Interviewer: What surface does this antibody Fv cover on its target, an SseB N-terminal domain-containing protein from Pseudomonadota?

The target sequence is MDEDQAKIIHALFSQPENIYSLLWWGDPEDNKINARSFIINGHDSIPIFAHESEAKSQIAGSGFEKDLVSVKPALLAAILQGMDYAILNPGGSRPIQFKTCAVAQYAENN

The starting design is VH: QVQLVQSGAEVKKPGASVKVSCKASGYSFLEYEIHWVRQAPGQGLEWMGWIFILFKFTNFAQIFQGRVTLTRDTSISTAYMDLNRLKSDDTAVYYCARGGGLVDSSSSGRMDVWGAGTTVTVSS VL: DIQMTQSPSSLSASVGDRVTITCQASQDIGKYLNWYQQQPGKAPKLLIYDATSLQTGVPSRFSGSGSGTDFTFTISSLQPEDIGTYYCQQHETSATFGGGTKLEIK

Structure prediction before any mutation:
């Protein structure tokens, strides 16, 4: 884990009342995981937004607006289990793609 | 059927810009990347960058940073590649290709559908 | 940047021959390597993805192997329609093509 990724992971998970936005996936009749992911930059990646307004801006007119959900860090950490990558703020000024194993390492230290 | 249809050949002067279009059909355009790859005469393939269509999320090869802009218009399922400050060594065939896609076990990091290419000639 | 070194740069073989092409990555790319064929005058075509997986519709005489830094592409019995240039491409980070291998039929 490089220093920038470690700082981002700490910022995401150090404040338990923070709210993050992601895209929900699944029919209520499905048993699949709830977070929607995409193959981005060659890897299965969950898009995550630090602010709901940025998420809405990026998906405006796409039809994914109804899939937007808000989660706290504890649920986000659970969602990221079993995934390869996440991308913080895709389409923003400083998007960061990181391996989800870094979240498990942070959780072990806290 | 899945298809990428590119705009026609272009002849440009050094210092000009070119905009190549890539119209997608037959699949969920929003959920895939479009890659841009060029090939100079007698040379190999050179990756330029990708755009993930749903988001305004792009990545570029280092040598193209600052010269290439990748955009899309989702209302007409079309991706665009703009290359500015053209030089004679930008003469090449420019391809678009679909990459990425919906997450399942068979969709990972591959360029599985290609356009036919757009010839751009840069001459004085 | 990840460099891809492809060997040989060209080769000539007869129908029925086994053909082997190699790629070496400048750093560990796991399984994230694809193989493409480009026939004269045509766009590239994906043959093998993620080192070993055969793309739908591709004949079984084409295969790939390897992981990490060393990768091999094989045509078990060369056919006349296999003429063209073959490229490896990594996708561990961004994308990088190898220099290509021009395959001619004797």
């Amino acid at each position: 884990m490089d220093e920038d990724q470690a700082k981002i992971i700490h910022a995401l998970f150090s404040q338990p009342e923070n709210i993050y936005s992601l895209l929900w996936w699944g029919d209520p009749e499905d048993n699949k995981i709830n977070a929607r992911s995409f193959i981005i930059n060659g890897h299965d990646s969950i898009p995550i937004f630090a602010h709901e307004s940025e998420a809405k801006s990026q998906i405006a007119g796409s039809g994914f607006e109804k899939d937007l959900v808000s989660v706290k860090p504890a649920l986000l950490a659970a969602i990221l289990q079993g995934m390869d990558y996440a991308i913080l703020n895709p389409g923003g000024s400083r998007p960061i793609q990181f391996k989800t194993c870094a979240v498990a390492q942070y959780a072990e230290n806290n | 059927q899945v298809q990428l249809v590119q705009s026609g050949a272009e002849v440009k002067k050094p210092g000009a810009s070119v905009k190549v279009s890539c119209k997608a059909s037959g699949y969920s355009f929003l959920e895939y990347e479009i890659h841009w790859v060029r090939q100079a005469p007698g040379q190999g393939l050179e990756w330029m960058g990708w755009i993930f269509i749903l988001f305004k999320f792009t990545n570029f090869a280092q040598i193209f940073q600052g010269r290439v802009t990748l955009t899309r218009d989702t209302s007409i399922s079309t991706a665009y590649m703009d290359l500015n400050r053209l030089k004679s060594d930008d003469t090449a065939v420019y391809y678009c290709a679909r990459g990425g896609g919906l997450v399942d076990s068979s969709s990972s990091g591959r360029m599985d559908v290609w356009g036919a290419g757009t010839t751009v000639t840069v001459s004085s | 940047d990840i460099q891809m070194t492809q060997s040989p740069s060209s080769l000539s073989a007869s129908v029925g021959d086994r053909v082997t092409i190699t790629c070496q990555a400048s750093q560990d790319i796991g399984k994230y390597l694809n193989w493409y064929q480009q026939q004269p005058g045509k766009a590239p075509k994906l043959l093998i993805y993620d080192a070993t997986s055969l793309q739908t519709g591709v004949p079984s005489r084409f295969s790939g192997s390897g992981s990490g830094t060393d990768f091999t592409f094989t045509i078990s019995s060369l056919q006349p329609e296999d003429i063209g240039t073959y490229y490896c491409q990594q996708h561990e980070t961004s994308a990088t093509f190898g220099g290509g291998t021009k395959l001619e039929i004797k």

Designer: It covers a hydrophobic strand, Phe38 to Ile40, the polar turn from Asn41 to Asp44, and nearby residues including Phe64 and Pro90. Numbering is sequential along each chain; residues marked heavy or light are the antibody's, and the rest are the target's. All structures and outcomes here are predictions, with no affinity measurements behind them.

Interviewer: What happens with heavy Phe57 to Thr and light Tyr32 to Asp?

Designer: Heavy Phe57 rests against Ile40, Ile87, Pro90 and Pro95, and light Tyr32 against His43. The variant is a predicted gain and becomes the parent, the design that further substitutions build on. Heavy Thr57 hydrogen-bonds to the Pro90 backbone and heavy Phe55 gains contact with Phe38 and Ile40, while light Asp32 only grazes His43. The new bond may help offset contacts lost by heavy CDR3.

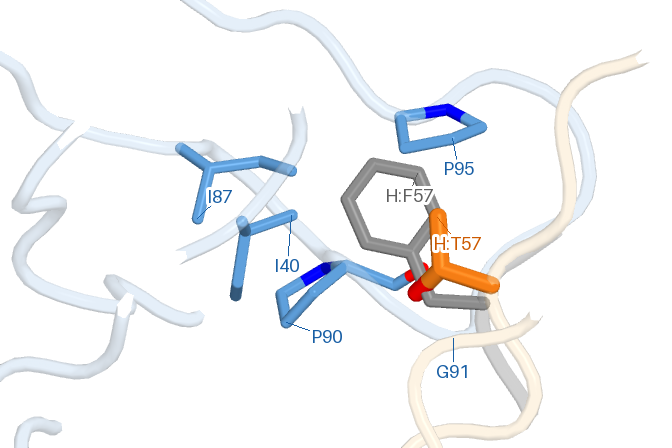
Heavy Phe57 to Thr, with the old side chain gray, the new one orange, and target Ile40, Ile87, Pro90 and Pro95 blue. Throughout, dashed lines are the polar contacts of just the one model drawn; the description keeps to bonds found in a majority of the models.

Interviewer: And heavy Ser107 to Ile with light Ser94 to Arg?

Designer: Heavy Ser107 brushes Ile39, and the light Ser94 backbone hydrogen-bonds to Asn41. The pair scores far below the parent, which stays. No reliable complex emerges, so contacts cannot explain the loss.

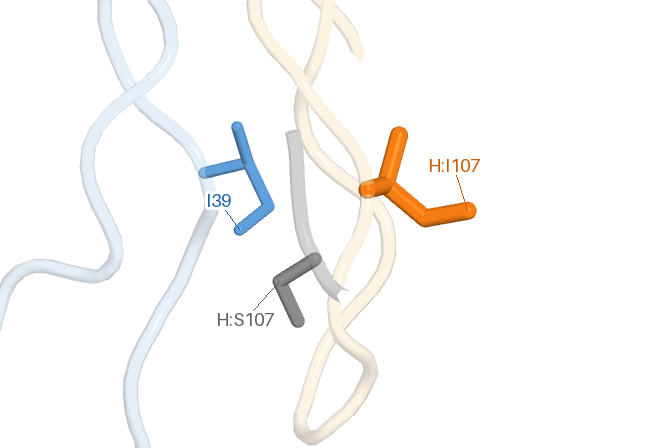
Heavy Ser107 to Ile, with target Ile39.

Interviewer: What about heavy Tyr32 to His and heavy Leu102 to Ile?

Designer: Neither original residue holds a steady contact. This variant is predicted to bind much more tightly and becomes the parent. Heavy Ile102 lies against Phe38, Ile39 and Asp44, while heavy His32 stays off the target. Isoleucine's branching near the backbone may fit this strand better, though its effect isn't isolated.

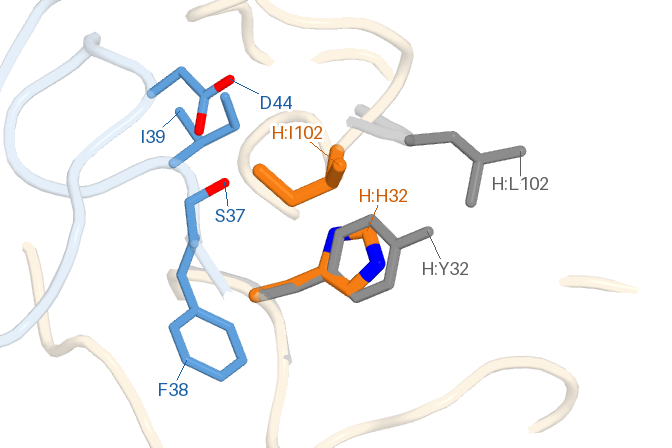
Heavy Leu102 to Ile and heavy Tyr32 to His, with target Phe38, Ile39 and Asp44.

Interviewer: How do light Gly30 to Asp and light His91 to Phe fare?

Designer: Light Gly30 has no lasting contact, while light His91 hydrogen-bonds with Gly42 and His43. The result is a large predicted loss. Light Phe91 meets Gly42 but cannot replace the side-chain hydrogen bond, and light Thr93 and light Ser94 lose their bonds to Asn41. A loosened hold on the turn could be responsible, through either substitution.

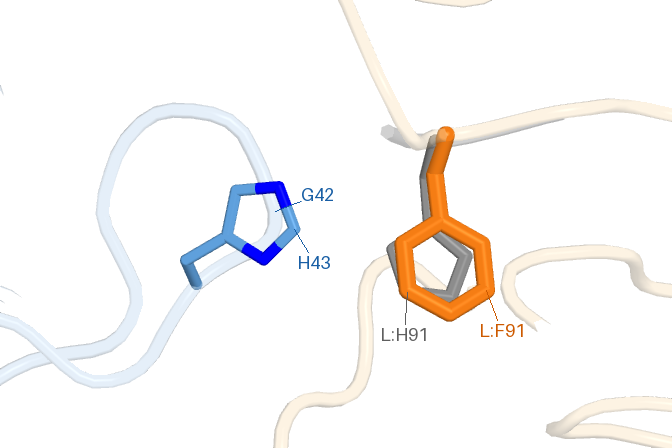
Light His91 to Phe, with target Gly42 and His43.

Interviewer: Suppose light His91 to Phe comes with heavy Gly99 to Leu, heavy Val103 to Ser and heavy Arg110 to Gly?

Designer: Of these, only light His91 steadily engages the target, at the turn. The combination outperforms the parent in silico and replaces it. Light Phe91 sits against Gly42, heavy Leu99 skims Ile39 and Gly42, and light Asp32 now hydrogen-bonds to His43. Phenylalanine is thus tolerated in this company, but the contacts don't reveal which substitution helps.

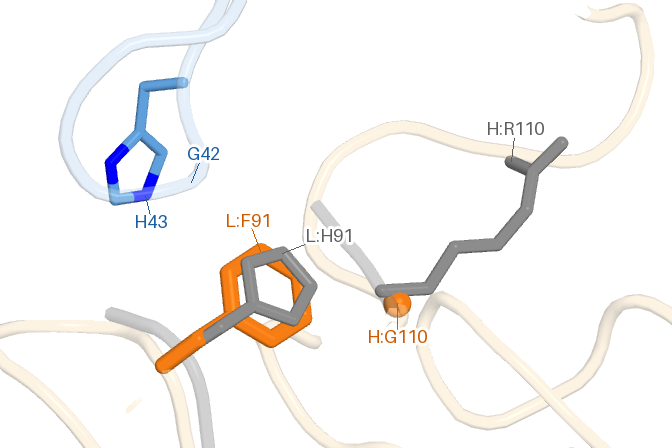
Light His91 to Phe and heavy Arg110 to Gly, with target Gly42 and His43.

Interviewer: What of heavy Gly101 to Leu and heavy Ile102 to Pro?

Designer: The glycine grazes Ile39, and the isoleucine spans Phe38, Ile39 and Asp44. The variant is predicted to be deleterious. Both new residues pack only against Ile39, probably a poor trade for that broader coverage.

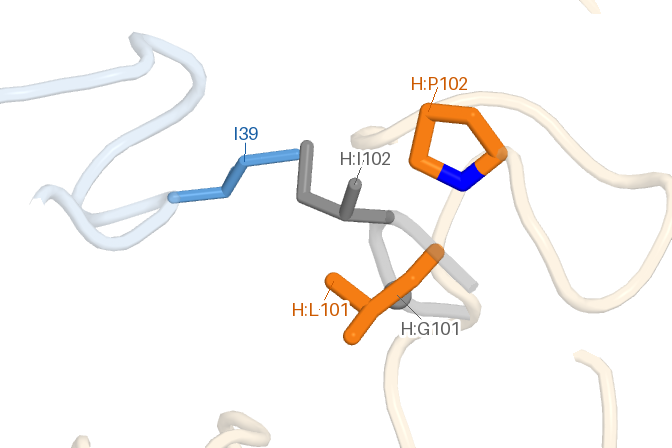
Heavy Ile102 to Pro and heavy Gly101 to Leu near target Ile39, with the old binder laid onto the new pose.

Interviewer: And heavy Phe52 to Tyr with light Ser94 to Thr?

Designer: Heavy Phe52 covers Phe38 and Ile40, and light Ser94 bonds to Asn41. Predicted binding is much weaker. The tyrosine keeps the ring's contacts, but the threonine loses that bond. A hydroxyl may be costly on the hydrophobic patch, or branching may disturb the light-chain loop.

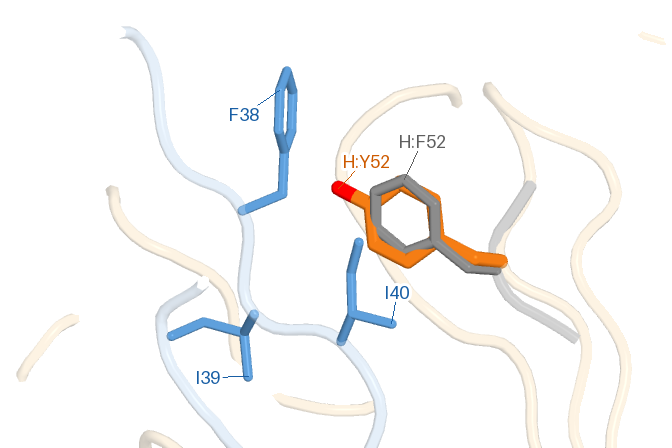
Heavy Phe52 to Tyr, with target Phe38, Ile39 and Ile40.

Interviewer: At those positions, what about heavy Phe52 to Trp and light Ser94 to Ile?

Designer: The same strand packing and Asn41 bond are in play. This variant greatly underperforms in silico. It has no dependable pose, so crowding by the larger side chains is only a guess.

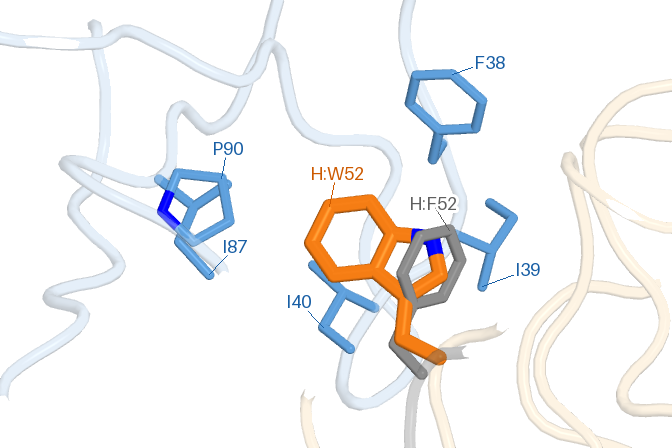
Heavy Phe52 to Trp, with target Phe38, Ile40, Ile87 and Pro90.

Interviewer: And light Ser94 to Ile with heavy Gly101 to Ala?

Designer: The serine bonds to Asn41, and the glycine brushes Ile39. The pair scores below the parent. Alanine adds no packing, and isoleucine gives up the Asn41 bond, which may explain the drop. Since this complex still forms in the model, tryptophan probably contributes to the previous, larger loss.

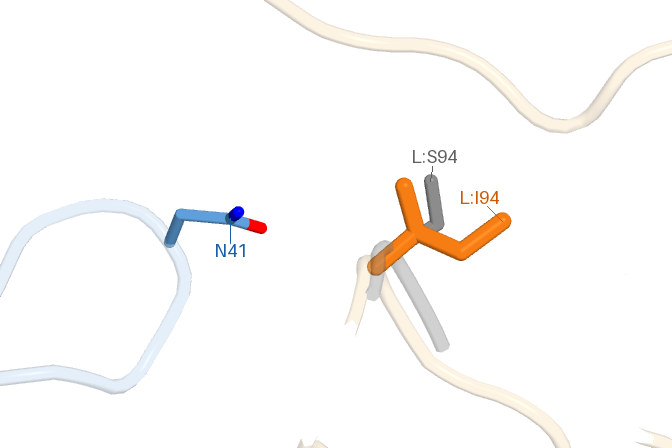
Light Ser94 to Ile, with target Asn41.

Interviewer: How about heavy Leu30 to Ala and heavy Thr57 to Met?

Designer: The leucine touches Ser62, and the threonine bonds to the Pro90 backbone. This is a predicted loss. Methionine reaches Ile40, Ile87, Pro90 and Pro95 without that bond, and alanine falls short of Ser62. The added hydrophobic contact apparently doesn't compensate.

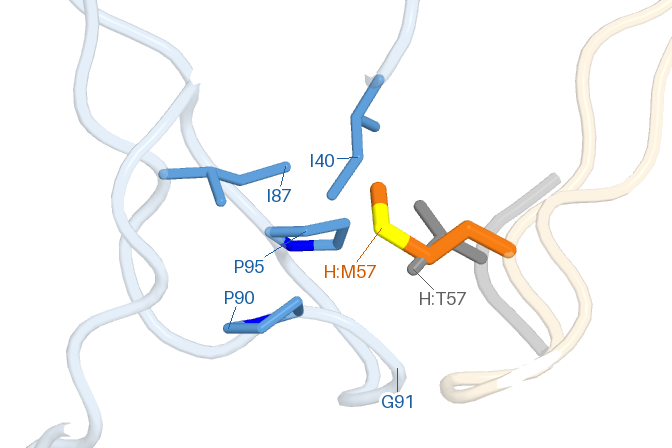
Heavy Thr57 to Met, with target Ile40, Ile87, Pro90 and Pro95.

Interviewer: What do heavy Leu54 to Ile and heavy Phe55 to Val do?

Designer: Heavy Leu54 meets Phe38 and Phe64, while heavy Phe55 nestles among Phe38, Ile40, Pro47, Phe49 and Pro90. The variant scores far below the parent. Its placement is uncertain, but valine is plausibly too small to fill the ring's space.

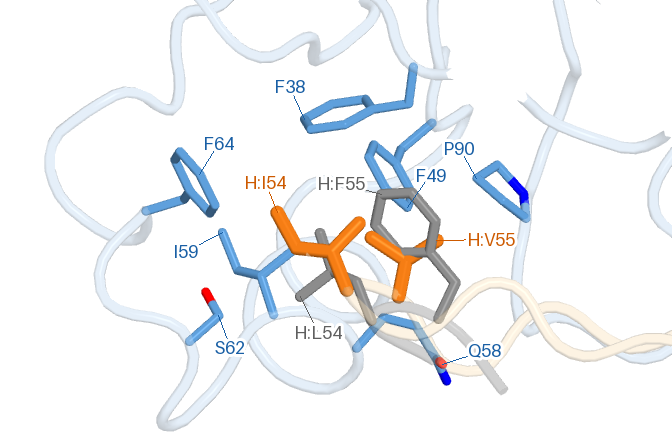
Heavy Phe55 to Val and heavy Leu54 to Ile, with target Phe38, Phe49, Phe64 and Pro90.

Interviewer: Within the heavy chain, what about Leu30 to Met, Gly100 to Val, Gly101 to Ser and Gly109 to Tyr?

Designer: The leucine contacts Ser62, and the glycines skim Ile39, with heavy Gly109 also near Gly42. The set is predicted to bind more weakly. Methionine keeps Ser62, and tyrosine packs against Ile39 and Gly42 and bonds to the Asp44 backbone. However, heavy Ile102 leaves Phe38 and Ile39, and heavy Trp50 loses a hydrogen bond to Asn41. The new contacts seem to displace more useful ones.

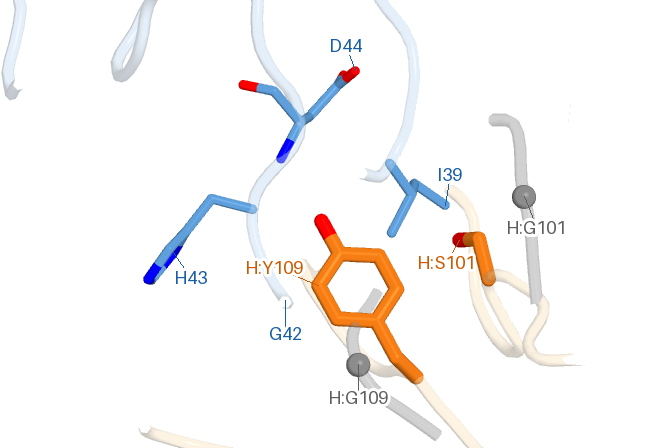
Heavy Gly109 to Tyr and heavy Gly101 to Ser, with target Ile39, Gly42 and Asp44.

Interviewer: And heavy Gly109 to Asp with light Asp32 to Thr?

Designer: Heavy Gly109 lightly touches Ile39 and Gly42, and light Asp32 bonds to His43. The variant underperforms in silico. The new aspartate gains nothing, threonine misses His43, and heavy Trp50 and light Ser94 lose their Asn41 bonds, suggesting a poorer grip on the turn.

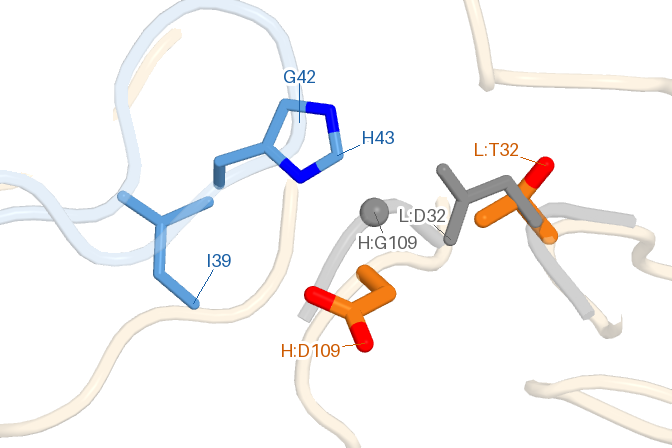
Heavy Gly109 to Asp and light Asp32 to Thr, with target Ile39, Gly42 and His43.

Interviewer: What follows from heavy Thr57 to Val and heavy Ser108 to Phe?

Designer: The threonine both touches and bonds to Pro90, while the serine grazes Ile39 and Gly42. The predicted loss is large. Valine, similar in shape but lacking the hydroxyl, keeps the packing and drops the bond. That points to the hydroxyl, although the phenylalanine, now against Ile39, may share the blame.

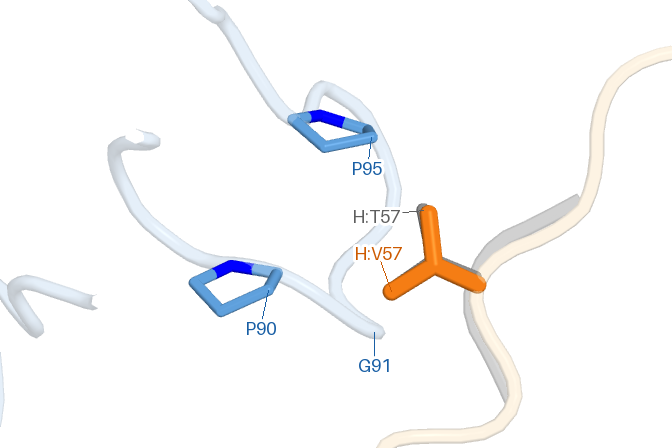
Heavy Thr57 to Val, with target Pro90, Gly91 and Pro95.

Interviewer: How about heavy Gly101 to Leu with light Glu92 to Thr?

Designer: Both make marginal contact, the glycine with Ile39 and the glutamate with His43 and Lys99. The pair is predicted to be deleterious. Threonine remains peripheral, and leucine settles on Ile39 while heavy Ile102 loses Phe38 and Ile39. These neighbours may compete for the strand.

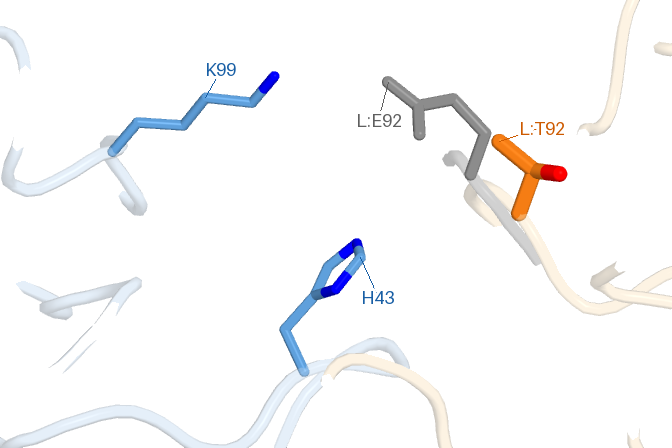
Light Glu92 to Thr, with target His43 and Lys99.

Interviewer: And heavy Gly101 to Leu with heavy Gly100 to Asp?

Designer: Both glycines just reach Ile39. This variant is predicted to bind far more weakly. Leucine again takes up Ile39 as heavy Ile102 loses it, and aspartate finds no partner. A charge near the hydrophobic strand, or lost flexibility, may add to the cost.

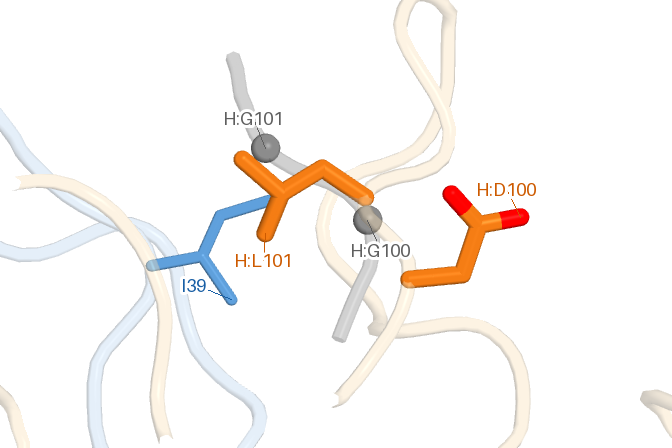
Heavy Gly101 to Leu and heavy Gly100 to Asp, with target Ile39.

Interviewer: What about the heavy-chain substitutions Glu31 to Ala, Glu33 to Ala, Ile102 to Leu and Gly109 to Arg?

Designer: Heavy Glu31 lies against Phe38 and Phe64, and heavy Glu33 touches Ile40 and bonds to the Asn41 backbone. Heavy Ile102 spans Phe38, Ile39 and Asp44, while heavy Gly109 brushes Ile39 and Gly42. The variant scores far below the parent. Heavy Ala31 keeps only Phe38, heavy Ala33 disengages, and heavy Leu102 keeps only Asp44. Arginine's new bond to the Gly42 backbone probably cannot repay so much.

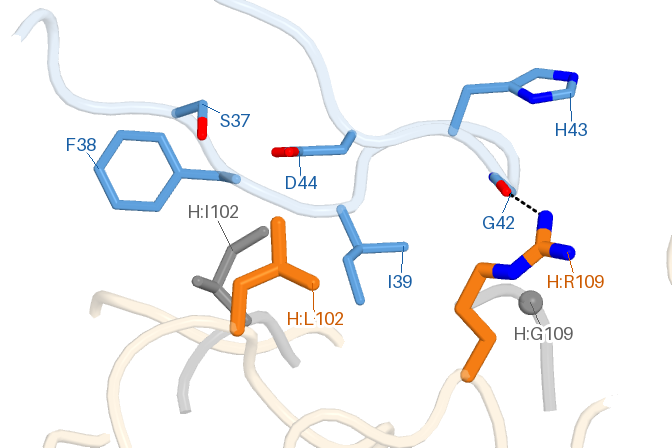
Heavy Ile102 to Leu and heavy Gly109 to Arg, with target Phe38, Ile39, Gly42 and Asp44.

Interviewer: And heavy Phe52 to Tyr with heavy Leu99 to Asn?

Designer: The phenylalanine covers Phe38 and Ile40, and the leucine skims Ile39 and Gly42. The pair is predicted to be strongly deleterious. Tyrosine keeps its packing and asparagine grazes the turn, but heavy Glu31 and heavy Glu33 lose their packing. Both variants with this tyrosine fare poorly, suggesting its hydroxyl is unwelcome, though neither isolates it.

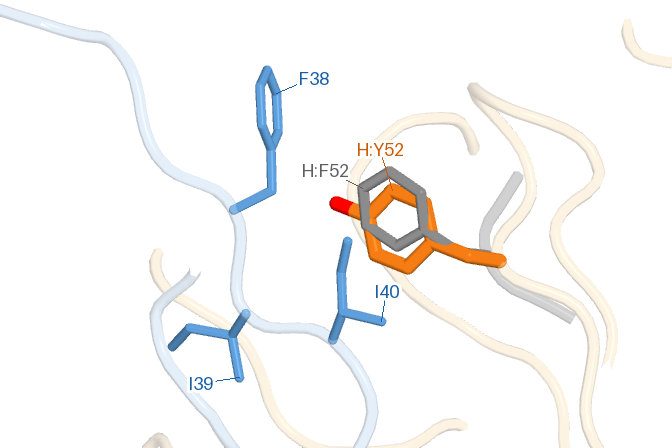
Heavy Phe52 to Tyr, with target Phe38, Ile39 and Ile40.

Interviewer: Which design comes out best?

Designer: The fifth variant, which scores far above the start and has a confidently modelled interface. Its heavy chain carries Tyr32 to His, Phe57 to Thr, Gly99 to Leu, Leu102 to Ile, Val103 to Ser and Arg110 to Gly. Its light chain carries Tyr32 to Asp and His91 to Phe.

Its sequence is VH: QVQLVQSGAEVKKPGASVKVSCKASGYSFLEHEIHWVRQAPGQGLEWMGWIFILFKTTNFAQIFQGRVTLTRDTSISTAYMDLNRLKSDDTAVYYCARLGGISDSSSSGGMDVWGAGTTVTVSS VL: DIQMTQSPSSLSASVGDRVTITCQASQDIGKDLNWYQQQPGKAPKLLIYDATSLQTGVPSRFSGSGSGTDFTFTISSLQPEDIGTYYCQQFETSATFGGGTKLEIK

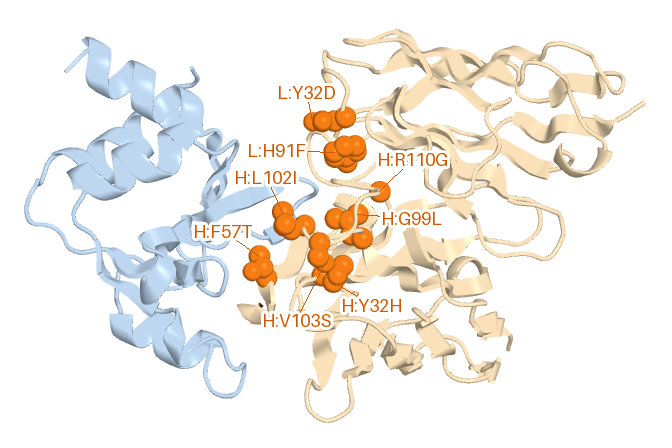
The whole final complex, target pale blue and binder pale orange, with side chains that differ from the start as orange spheres.

Interviewer: So what does this target want from a binder?

Designer: The predictions favor hydrophobic cover around Phe38 to Ile40, from heavy Phe52, heavy Leu54, heavy Phe55 and heavy Ile102, flanked by the long side chains of heavy Leu30 and heavy Glu31. Around that core they favor hydrogen bonds: heavy Thr57's hydroxyl to Pro90, light Asp32 to His43, and heavy Glu33, heavy Trp50 and the backbone of a small light Ser94 to Asn41. Light Phe91 covers Gly42.

Because substitutions come in groups, the warnings are inferences. The predictions disfavor enlarging heavy Phe52 or light Ser94, shrinking heavy Phe55, removing the heavy Thr57 hydroxyl, and replacing the glycines at heavy positions 100, 101 and 109, where new contacts tend to come at the expense of existing ones.